# Nanobody substitutions against a SnoaL-like protein

The starting design was a 118-residue nanobody, modeled against a largely helical face of a SnoaL-like domain-containing protein from Pseudomonadota.

Target: MTDVTHDAATARDAANVTAYLEASMVPDPETAARYMAPGTRIVFTGARVFNHPSEVTAFNAGRYAWVKKRMERLDVVPGDGVTTVYSLGTLYGAWPDGTPFEGNRYVDRFTVRDGLIVGMEVWNDSAERLLTKHGLTA

Starting nanobody: EVQLVESGGRLVRTGGSLRLSCAASGSTSGINLMGWFRQAPGKEREVVALILVGFGLTWHADFVKGRFTISRDNAKNTVYLQMNSLKPEDTAVYYCAAYKYLATDFYWGQGTQVTVSS

Computed backbone of the complex, before any changes:
Amino acid sequence: MTDVTHDAATARDAANVTAYLEASMVPDPETAARYMAPGTRIVFTGARVFNHPSEVTAFNAGRYAWVKKRMERLDVVPGDGVTTVYSLGTLYGAWPDGTPFEGNRYVDRFTVRDGLIVGMEVWNDSAERLLTKHGLTA
Amino acid sequence: EVQLVESGGRLVRTGGSLRLSCAASGSTSGINLMGWFRQAPGKEREVVALILVGFGLTWHADFVKGRFTISRDNAKNTVYLQMNSLKPEDTAVYYCAAYKYLATDFYWGQGTQVTVSS
């Protein structure tokens, strides 16, 4: 059992990640950025690197008419001065032509230090959904 | 200022059940995490269970998994701790806690005593 200070810091880090995710889903990238250390690397789909949530919002505006997350699980890994947080679930929204989608699986991995996100990595299977839409999968 | 009021602590027999509640009032805007900690005499305060307000996701300490369940009334800033299969080792003062995003520390209630007899 870790001491109460360690457990409380881990819980705070997890809470701040969920606040980041809520702001980003509005989208409100300026509020979301408050949860990140300045210059944090956001490794996005396709290995694109962004340094501010507004870049993510702009990129997503080109591939979705709108998108939200159904957050289904949060896995929190305590560490020595750093908390790792995984957010898992599915995406839903509409493609640019207005066609709805749901069920695109995602994983967001956060590295958190002292309540601030210091690293973020993003995966999803939206590309698989597009291949299916164009008849290229079984 | 946030005020947290716990209730429900009492004496129960080993194997018994108990439900704690905690109501938050005052300046509650921005609370995104609530939960329960406990402290037995001579021991450090330890987390029991937490609930994330925005998503309702929960986290339970390993020593209470399968026995305790945290829940929240979506219409209120009220959290509950359902405690089943109680053991003498669960004897402690149980504290409600709340966290506002980006804060430096938790808000704490005054605590409620839970005593589990043989």

Every structure and binding outcome here was computed, not measured. Numbering is sequential along each chain and follows no antibody scheme.

The nanobody's L33, F37, L50, L52 and F106 covered a row of helical target alanines, A8, A11 and A15. In CDR2, F55 lay against target T18, E22, M25 and M71, while L57 reached a target strand. In CDR3, Y99 and L102 hydrogen-bonded to target N16. Each mutant was compared with the incumbent, the best design so far.

## Y99L

The modeled complex suggested that Y99L left binding about the same. The CDR3 tyrosine had packed against target R12 and A15 and bonded to N16, whereas leucine only grazed A15 and N16. Binder N32 also lost its hydrogen bond to the target A15 backbone. These bonds apparently contributed little net benefit, and the start remained the incumbent.

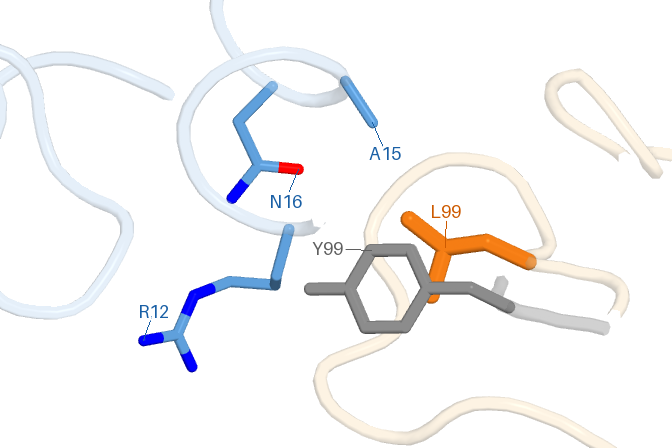
Y99L near target R12, A15 and N16, with the old side chain gray, the new one orange and target residues blue. Dashes in these pictures mark polar contacts in a single prediction; the text counts only contacts that most of the models share.

## L33D

Against the incumbent, the L33D mutant's predicted binding was far worse. This CDR1 leucine had covered target A11 and A15, and with aspartate the nanobody could not be placed reliably. Burying a carboxylate against methyl groups would probably strip away its water without compensation.

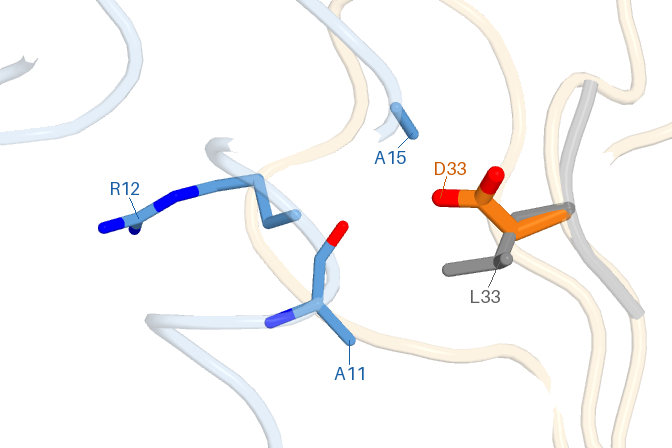
L33D laid onto the earlier design's pose, with target A11, R12 and A15.

## G54P

G54P appeared to have little effect on predicted binding. Glycine in CDR2 had only brushed target E22, while proline rested against it. The extra contact brought no evident advantage.

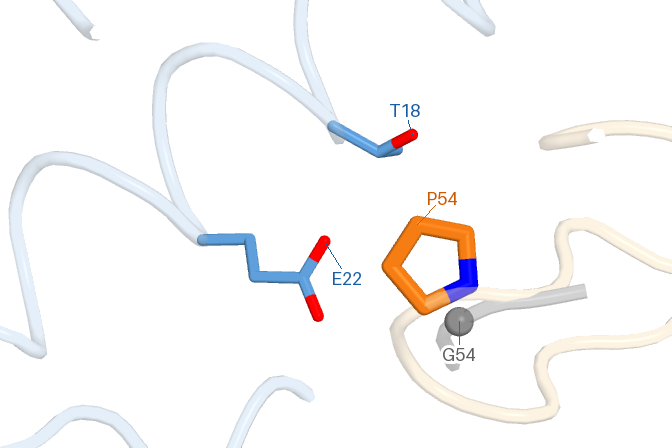
G54P beside target T18 and E22.

## L57E

Modeling suggested that L57E left binding essentially unchanged. The CDR2 leucine had lain against target strand residues R73 and L74, but glutamate scarcely reached L74. The pose shifted: binder L33, V47 and F55 lost contacts, while L50 gained target A8 and W59 gained target A14 and V76. Gains may have offset losses.

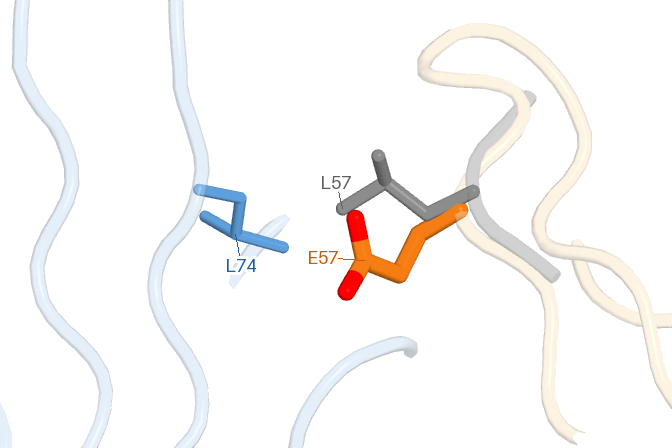
L57E near target L74, with the old binder laid onto the new pose.

## L102W

The L102W mutant's predicted binding was judged equivalent to the incumbent's. Tryptophan kept this CDR3 position against target R34 and Y35. The hydrogen bonds from its backbone and from binder Y99 to target N16 disappeared, as did binder F37's contact with target A8, at no apparent net cost.

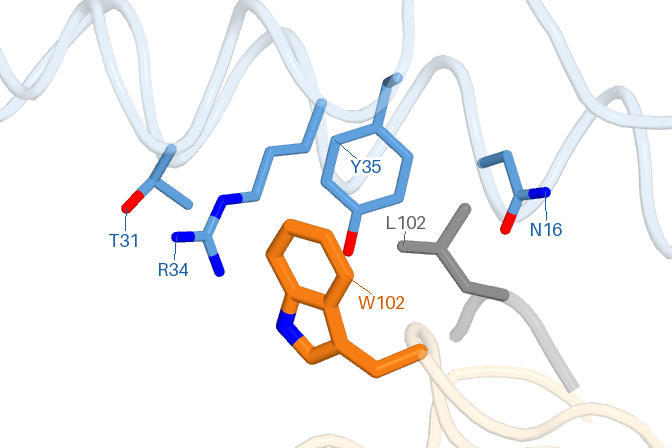
L102W among target N16, T31, R34 and Y35.

## Y99F

Y99F appeared to make little difference to modeled binding. Without the hydroxyl, the ring kept target R12 but lost A15 and the bond to N16. Binder L102 also lost its bond to that asparagine, and binder L33 its contact with target A15. Bonding to the asparagine again looked dispensable.

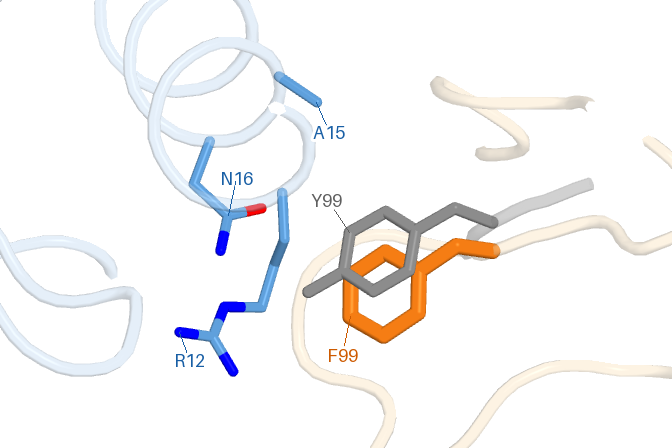
Y99F beside target R12, A15 and N16.

## L33G

The model suggested that L33G greatly loosened binding. Glycine removed the side chain that had covered target A11 and A15, and no dependable pose emerged. Since glycine is uncharged, losing the nonpolar packing was probably damaging in itself.

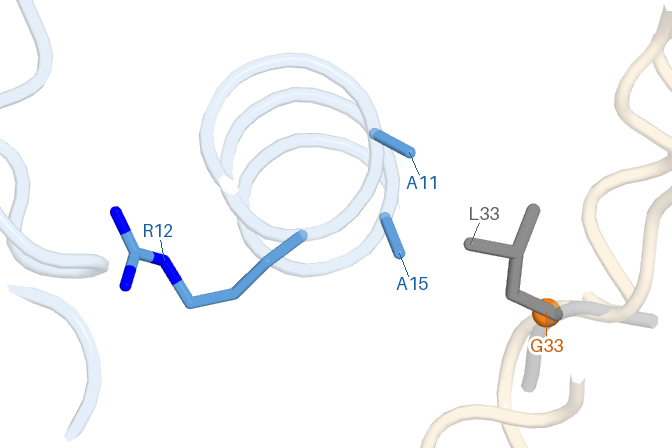
L33G facing target A11, R12 and A15.

## G54I

The G54I mutant was predicted to bind about as well as the incumbent. Isoleucine settled against target E22, which binder F55 relinquished, and binder E46 picked up target V4. As with proline, added bulk here seemed tolerated but unrewarded.

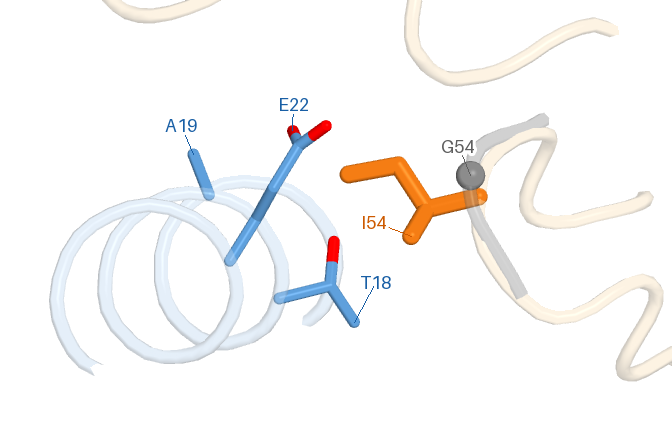
G54I near target T18, A19 and E22.

## L33I

L33I appeared to impair predicted binding. Leucine's fit over target A11 and A15 gave way to an uncertain pose. Isoleucine is similarly nonpolar but branches closer to the backbone, so shape probably mattered too, although the penalty was smaller than for aspartate or glycine.

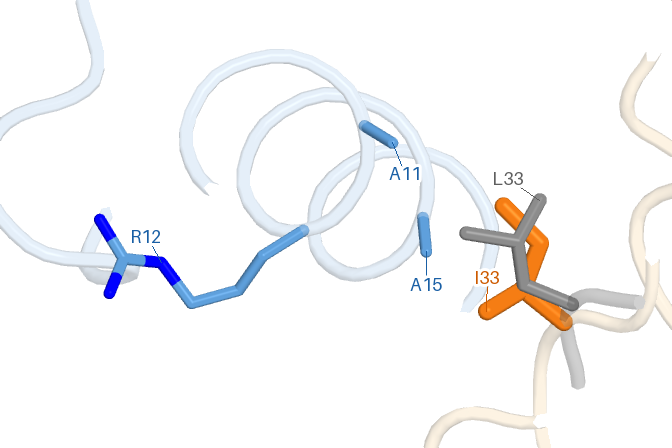
L33I facing target A11, R12 and A15.

## L52F

The modeled complex suggested that L52F greatly tightened binding. This CDR2 leucine had packed only against target A15, whereas phenylalanine reached A14, A15, T18 and L74. The larger ring plausibly filled space between the target's helix and strand.

The pose also shifted. Binder Y101 gained a hydrogen bond to target E22, V47 met target H6 and F106 met target A11, while L102 lost its backbone bond to target N16. This mutant became the incumbent.

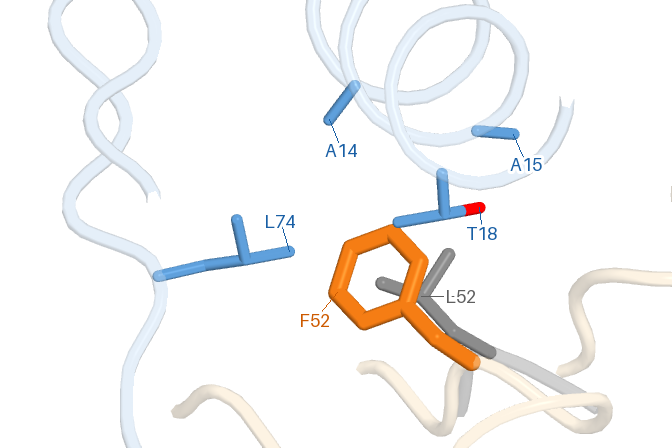
L52F among target A14, A15, T18 and L74.

## Y99L again

Compared with the L52F incumbent, the mutant adding Y99L was predicted to bind better. Leucine gave up tyrosine's contact with target A15 and bond to N16, but this time stayed against R12. Binder N32 gained packing against target A15, and the binder L102 backbone bonded to target Y35.

The shifted pose may explain why a previously neutral substitution now helped. Both L52F and Y99L were carried forward.

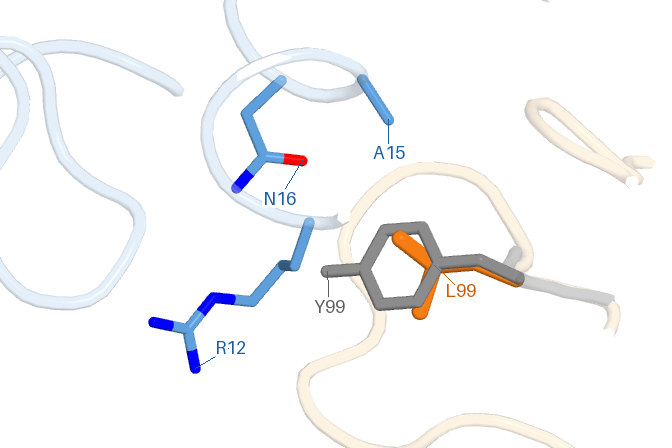
Y99L beside target R12, A15 and N16.

## L57W

L57W appeared to weaken modeled binding. In the incumbent, leucine ran along target M71, E72, R73 and L74. Tryptophan kept all but L74, and binder N32 lost its packing against target A15. The bulky indole may have fitted the strand less well.

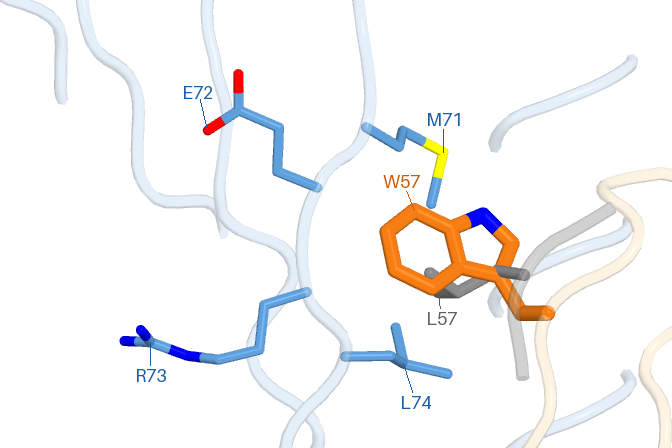
L57W along target M71, E72, R73 and L74.

## F106R

Modeling suggested that F106R loosened binding severely. The CDR3 phenylalanine had covered target A8, A11 and R12. Arginine kept only A8, adding a hydrogen bond to its backbone, while binder N32 and W108 lost packing against target A15 and A8, respectively. The bond apparently could not replace the ring, and positive charge near target R12 may have added to the cost.

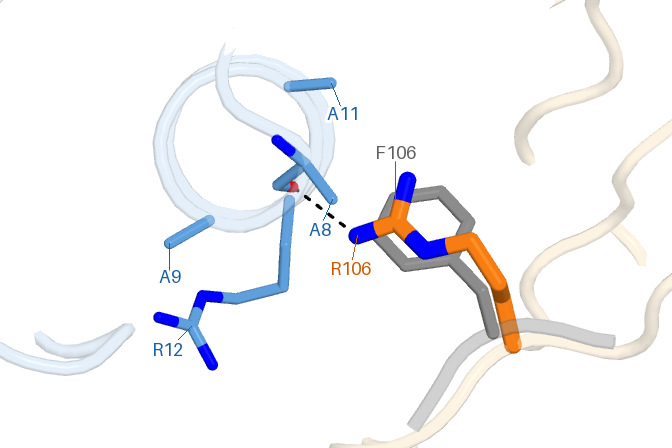
F106R near target A8, A9, A11 and R12.

## F55Y

The F55Y mutant's predicted binding was judged comparable to the incumbent's. The CDR2 ring stayed against target T18, L21, E22 and M71, losing M25 but gaining a hydrogen bond to the E22 backbone. The exchange seemed roughly even.

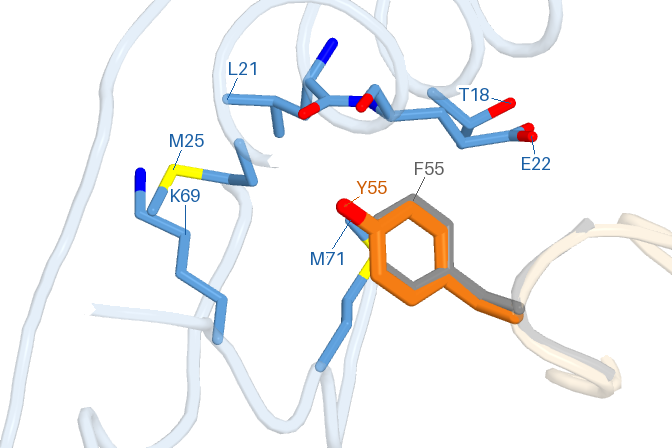
F55Y among target T18, L21, E22, M25, K69 and M71.

## L102F

L102F appeared to leave computed binding much the same. Phenylalanine retained target R34 and Y35, although the backbone bond to Y35 vanished, along with binder N32's packing against target A15. Like tryptophan earlier, a larger side chain offered no evident gain.

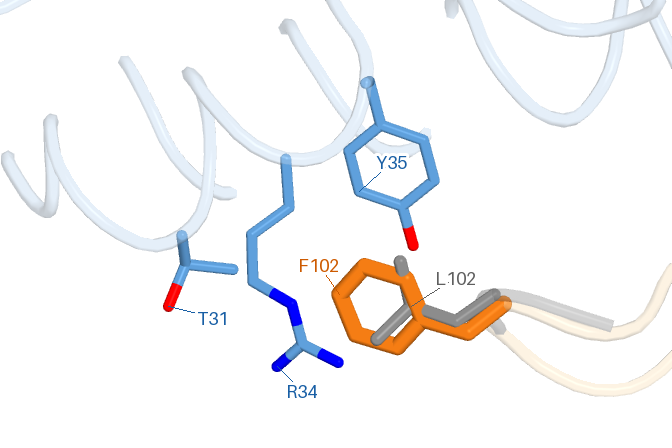
L102F beside target T31, R34 and Y35.

## F106Y

The modeled complex suggested that F106Y did not appreciably change binding. Tyrosine lost target A11 but still lay against A8 and R12 and hydrogen-bonded to both backbones. Taken with the arginine result, this suggested that the aromatic ring mattered more than added hydrogen bonds.

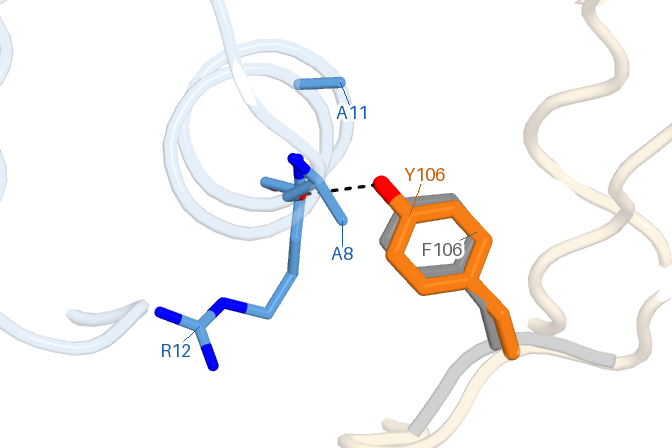
F106Y against target A8, A11 and R12.

## L50G

The L50G mutant's predicted binding was judged about equal to the incumbent's. The CDR2 leucine had touched target A11, while glycine made no lasting contact. Binder W59 moved against that alanine, perhaps compensating. Binder N32 also gained a hydrogen bond to target T18, and binder V47 lost target D7. The incumbent stayed.

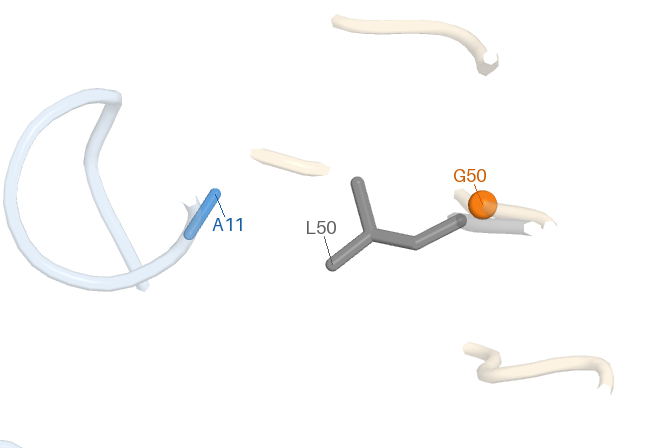
L50G near target A11.

## The resulting design

The best design carried L52F and Y99L. It was predicted to bind far better than the start, and its interface was modeled with confidence.

Final nanobody: EVQLVESGGRLVRTGGSLRLSCAASGSTSGINLMGWFRQAPGKEREVVALIFVGFGLTWHADFVKGRFTISRDNAKNTVYLQMNSLKPEDTAVYYCAALKYLATDFYWGQGTQVTVSS

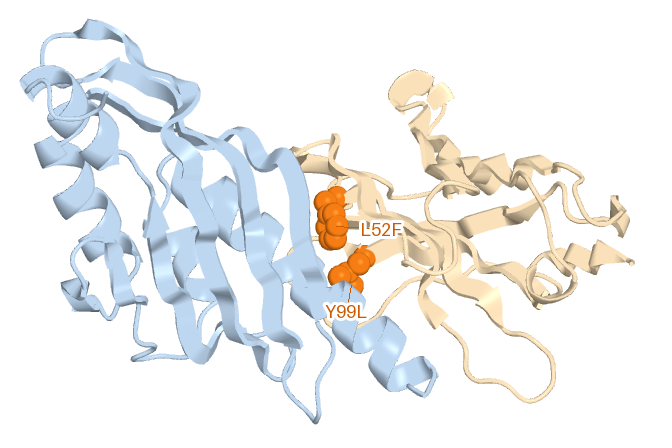
The final complex, with the target pale blue, the binder pale orange and the L52F and Y99L side chains as orange spheres.

## What this target wants from a binder

The predictions favored well-fitted nonpolar side chains over the target's alanine-rich helix. On the binder, that meant leucine at 33 over target A11 and A15, phenylalanine at 52 bridging to target L74, and phenylalanine or tyrosine at 106 over target A8 and R12. Leucine at binder position 99 beat tyrosine only with F52 present.

Around this core, binder position 55 accepted phenylalanine or tyrosine, leucine suited 57, and 102 accepted leucine or an aromatic ring. Positions 50 and 54 tolerated the substitutions tried.

The predictions argued against aspartate, glycine or even isoleucine at 33, arginine at 106 and tryptophan at 57. They gave little reason to trade good packing for extra hydrogen bonds.